User: A loop tryptophan stands out in the site on this target, a YdhG-like domain-containing protein from Bacillota. How does my 74-residue minibinder meet it?

Target: MDDIDIYIQQYDSHSQKKLYQLRAIIQELIPDGKEKLSWGVPTYYYKGFLVQFAMNKKHLGFYCSPSAIEHFKERLSDYSTNNKNTIRFALHQDLPIELIKEIIQFRIQENLNQ

Starting binder: QYSEAILRRLLSLVKSGLKEARQEGNKNEIRFFKELGSLAREKKVNAATIYRLQKKYKIDSAFVGALVDAIEDQ

Reply: All structures and binding effects here are computed, not measured. That tryptophan, Trp39, lies against binder Ser16, Phe33 and Phe63. Further along the site, Asp69 in the binder's fourth helix hydrogen-bonds to target Asn56, His59 and Tyr63 and forms a salt bridge with Arg88. Each variant is compared with the template, the best design so far.

User: What does A62E do?

Reply: Predicted binding is essentially unchanged, so the template stays. In the fourth helix, glutamate rests against target Phe49 as alanine does, and its charge finds no partner.

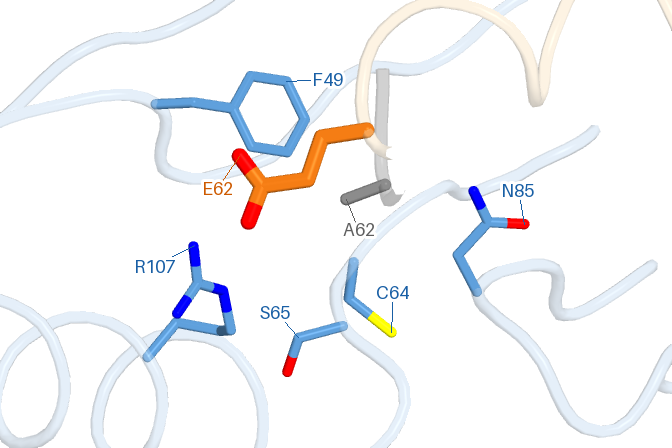
A62E near target Phe49, Asn85 and Arg107, with the old side chain gray, the new one orange and target residues blue. Each close-up shows one of several predicted models, with close polar atoms joined by dashes; the discussion ignores those that don't recur across predictions.

User: And A62Y/D69H?

Reply: Predicted binding is much weaker, and the pair is dropped. The binder cannot be placed reliably, so its new contacts are unknown. Losing Asp69's polar network is a plausible cause, but the bulky tyrosine could also contribute.

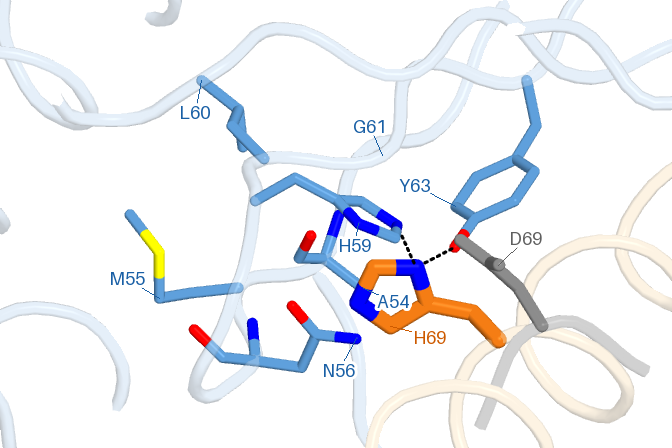
D69H beside target Asn56, His59 and Tyr63.

User: What about E24W/F33I, in the first and second helices?

Reply: This pair is expected to reduce affinity and is not kept. It removes Glu24's salt bridge to target Lys36 and the aromatic ring beside Trp39. Either loss might matter, and there is no dependable model of the complex to consult.

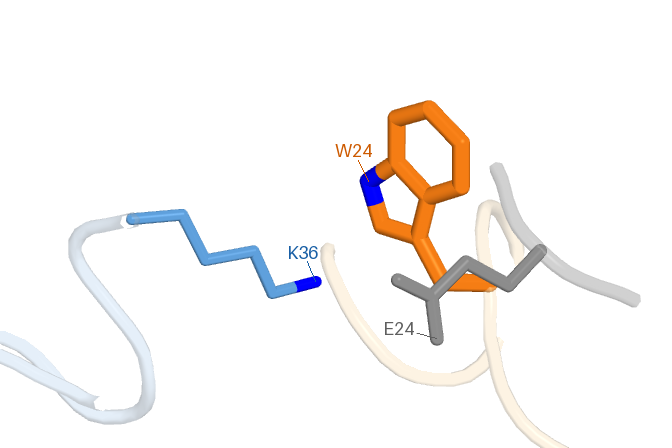
E24W with target Lys36.

User: How does A66F fare?

Reply: Predicted affinity is about the same, so alanine stays. Ala66, in the fourth helix, touches target Tyr63, while phenylalanine also reaches Val41 and Gln52. There seems to be room for a ring, but the added packing brings no evident benefit.

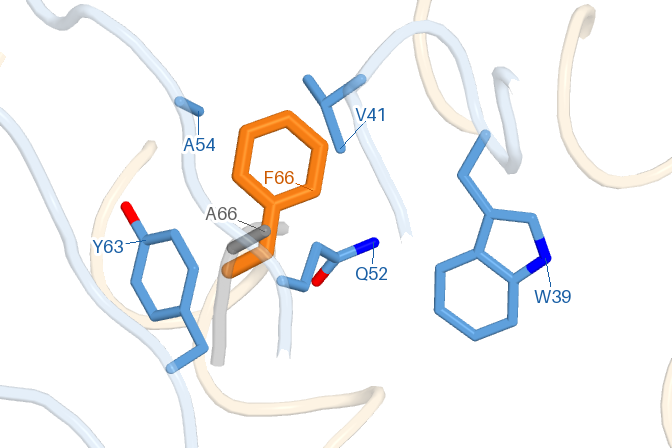
A66F among target Val41, Gln52 and Tyr63.

User: What happens with F32M/F33W?

Reply: Predicted binding hardly moves, and neither mutation is retained. Both new side chains lie against target Trp39, which Phe32 only grazes, and binder Leu13 and Val64 join them. However, binder Glu20 loses its contact with Ser38 and its hydrogen bond to the Trp39 backbone, so gains and losses may cancel.

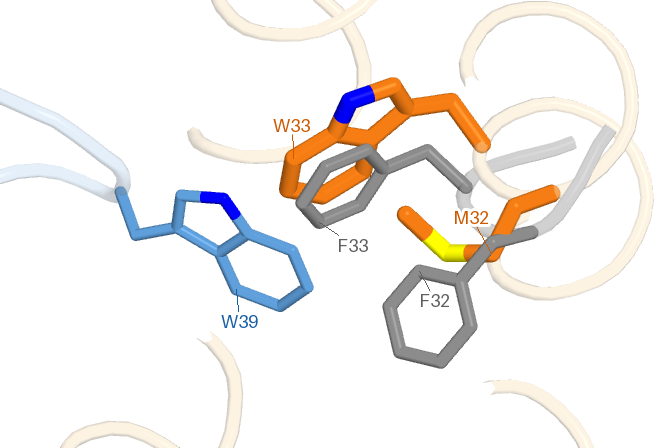
F32M/F33W around target Trp39.

User: And F33Y/D69L?

Reply: Predicted affinity is far lower, so the template stands. No trustworthy bound arrangement emerges. Leucine cannot make Asp69's hydrogen bonds or salt bridge, and both variants replacing that aspartate fare badly. That suggests it matters, although each carries a second mutation.

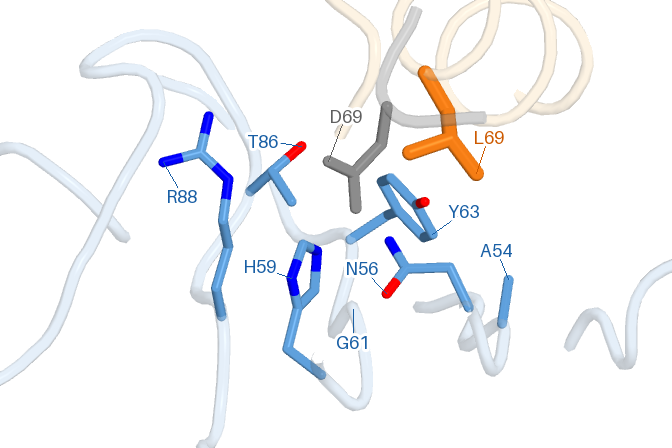
D69L facing target Asn56, His59, Tyr63 and Arg88.

User: What does F33V do alone?

Reply: It leaves predicted binding about level, and Phe33 stays. Valine still touches target Trp39, so an aromatic ring appears dispensable here. Elsewhere, binder Glu20 gains bonds to target Lys36 and Ser38, while binder Gln74 loses one to Lys58.

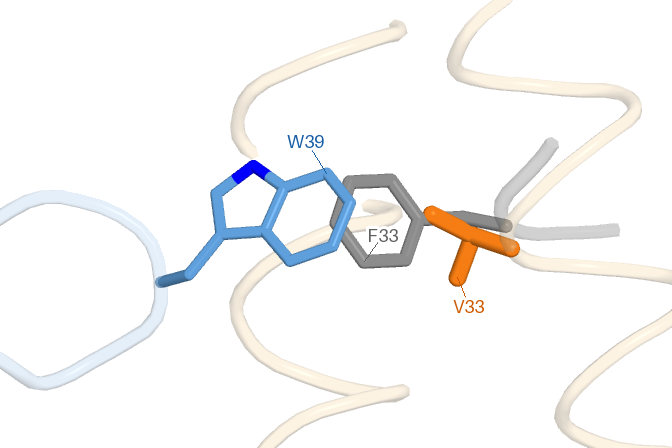
F33V next to target Trp39.

User: What about Y51W/F63R?

Reply: Predicted binding is much stronger, and this variant becomes the template. In the fourth helix, Arg63 keeps phenylalanine's contacts with target Trp39 and Phe49 and adds hydrogen bonds to Ser38 and Tyr45. Arginine can lie along aromatic rings while its tip donates hydrogen bonds, which may suit this mixed surface.

In the third helix, Trp51 gives up tyrosine's hydrogen bond to target Asn82, stays against Lys84 and reaches Asn85. Binder Ser16 also gains a hydrogen bond to the target's Gly40 backbone. This variant alone cannot divide the credit between the mutations.

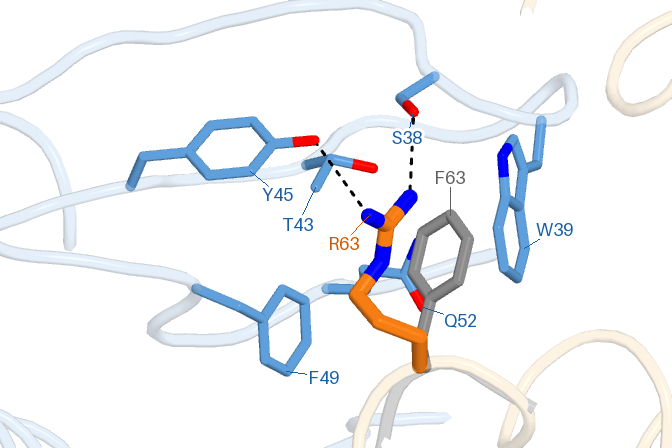
F63R among target Ser38, Trp39, Tyr45 and Phe49.

User: How does R63W compare with that template?

Reply: It is expected to reduce affinity sharply, so arginine stays. Tryptophan touches target Ser38, Trp39, Tyr45 and Phe49 but makes none of arginine's hydrogen bonds, and binder Arg9 and Ser16 lose theirs to the target backbone. Covering the same surface is apparently not enough.

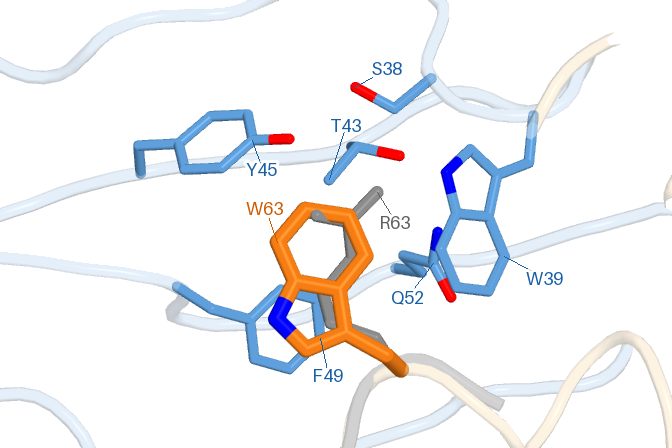
R63W with target Ser38, Trp39, Tyr45 and Phe49.

User: And A62E on this template?

Reply: Predicted binding is improved, and the mutation is carried forward. Glu62 keeps the contact with target Phe49, adds Ser65 and now forms a salt bridge with Arg107. That bridge is absent when the starting design takes the same mutation, so Y51W/F63R may position the helix to allow it.

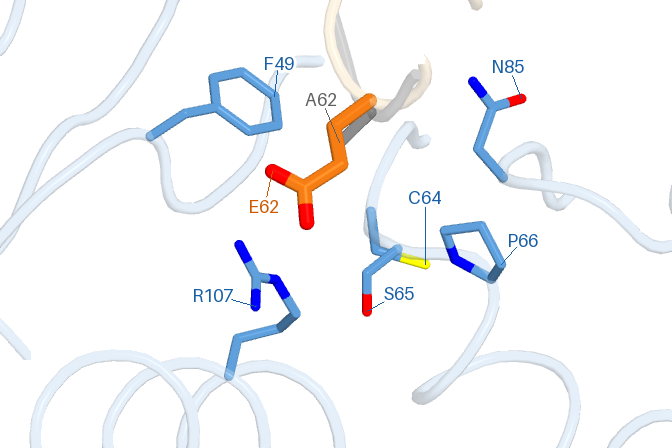
A62E near target Phe49, Ser65 and Arg107.

User: What does F33W do by itself?

Reply: Predicted affinity is lower, and the template keeps phenylalanine. Either ring touches target Trp39, but with tryptophan, binder Ser16 loses its contacts with Trp39 and Gly40, and binder Leu13 leaves Gly40. The larger ring may displace the first helix, which also loses contacts in the otherwise neutral F32M/F33W.

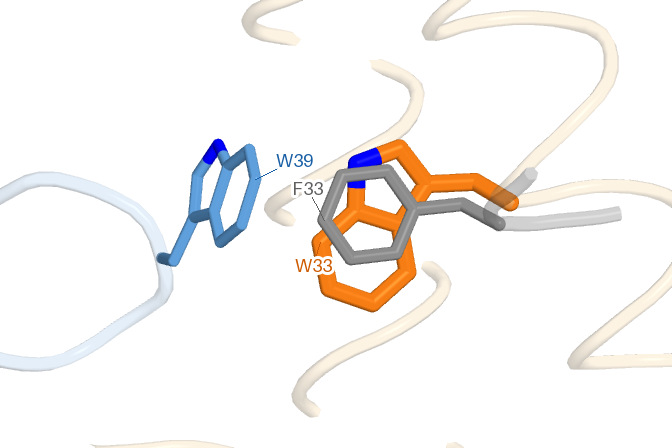
F33W beside target Trp39.

User: What about R63F/G65A?

Reply: Predicted binding is weaker, and both are discarded. Phe63 lies against target Trp39 and Tyr45 without arginine's hydrogen bonds, while Ala65 meets target Tyr63, which glycine only brushes. The missing bonds are a likely cause, though the alanine's own effect is not isolated.

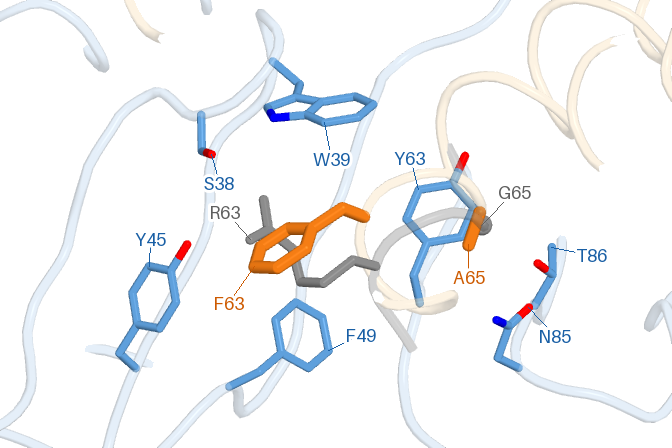
R63F/G65A with target Ser38, Trp39, Tyr45 and Tyr63.

User: And R63S?

Reply: Predicted binding is greatly reduced, so Arg63 remains. Serine still touches target Trp39 but loses Phe49 and the hydrogen bonds to Ser38 and Tyr45. The position seems to need reach as well as polarity.

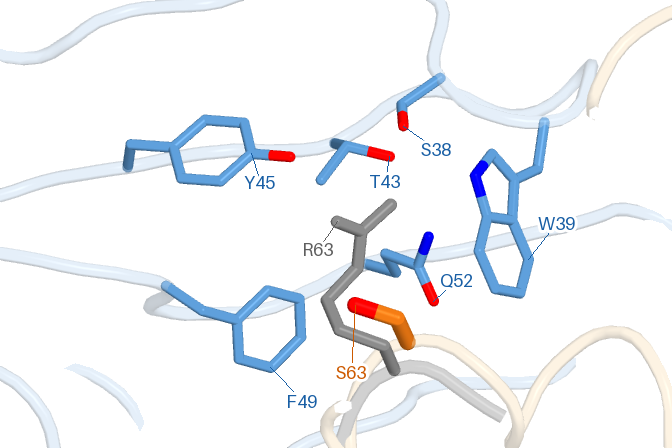
R63S near target Ser38, Trp39, Tyr45 and Phe49.

User: How does A66H fare?

Reply: It is expected to enhance affinity and joins the template. Histidine keeps alanine's contacts with target Val41 and Tyr63, adds Trp39, and hydrogen-bonds to Gln52 and the Trp39 backbone. Its ring nitrogens may supply what phenylalanine lacks, although A66F is judged on a different template.

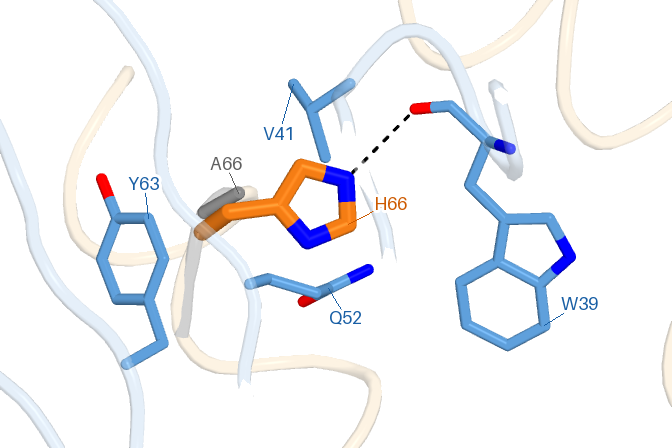
A66H among target Trp39, Val41, Gln52 and Tyr63.

User: What does E29Q do?

Reply: Predicted affinity is effectively unchanged, so Glu29 stays. Both side chains lie against target Trp39 from the second helix, suggesting that this contact does not depend on charge.

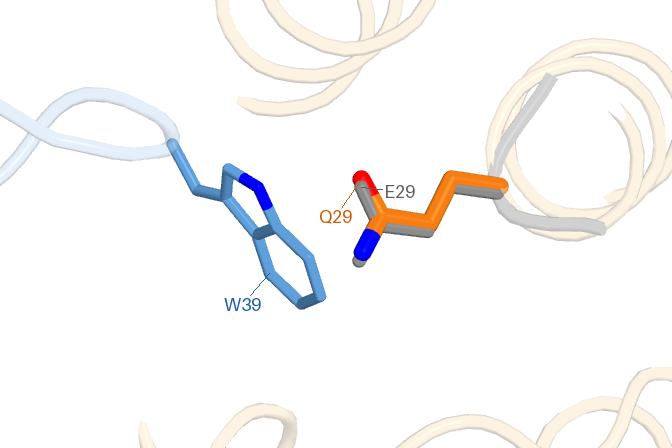
E29Q next to target Trp39.

User: And E29Q/K34R?

Reply: Predicted binding is again about the same, and the template holds. Gln29 preserves the contact with target Trp39, and neither lysine nor arginine at binder position 34 engages the target consistently.

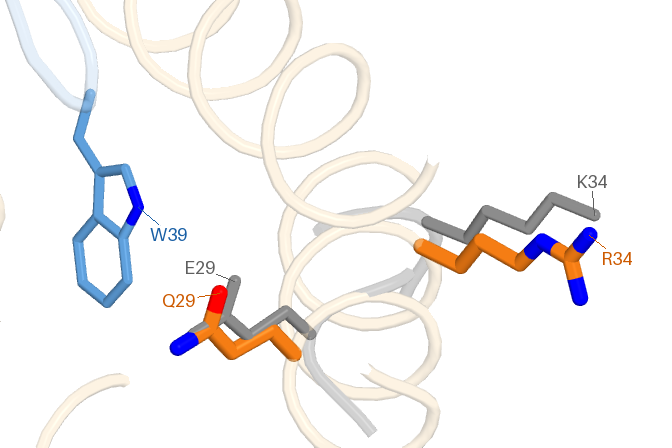
E29Q/K34R with target Trp39.

User: Which design is best overall?

Reply: The one carrying Y51W/A62E/F63R/A66H. Its predicted binding is much stronger than the starting design's, and its interface is modelled with confidence.

Final binder: QYSEAILRRLLSLVKSGLKEARQEGNKNEIRFFKELGSLAREKKVNAATIWRLQKKYKIDSERVGHLVDAIEDQ

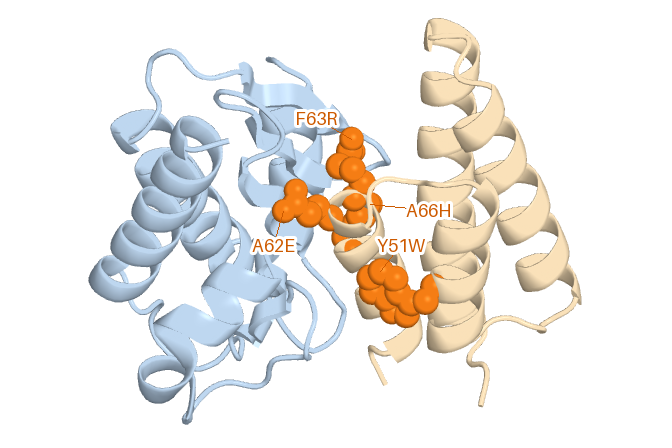
The final complex, with the target pale blue, the binder pale orange and side chains that differ from the start as orange spheres.

User: So what does this target want from a binder?

Reply: The predictions favor a fourth helix whose side chains both pack and make polar bonds. At binder position 63 they favor arginine, lying against target Trp39 and Phe49 while reaching Ser38 and Tyr45. Position 66 suits histidine, which bonds to target Gln52 and the Trp39 backbone, and position 62 suits glutamate, provided it reaches target Arg107. Binder Asp69 appears worth keeping for its network with Asn56, His59, Tyr63 and Arg88, though that evidence comes from paired mutations. The contribution of binder Trp51 is unresolved.

Around target Trp39, the predictions favor preserving the hydrogen bonds from binder Ser16 and Glu20, with a moderately sized hydrophobic residue at position 33. They argue against tryptophan at 33, an aromatic or short side chain at 63, and extra bulk that comes at the cost of hydrogen bonds.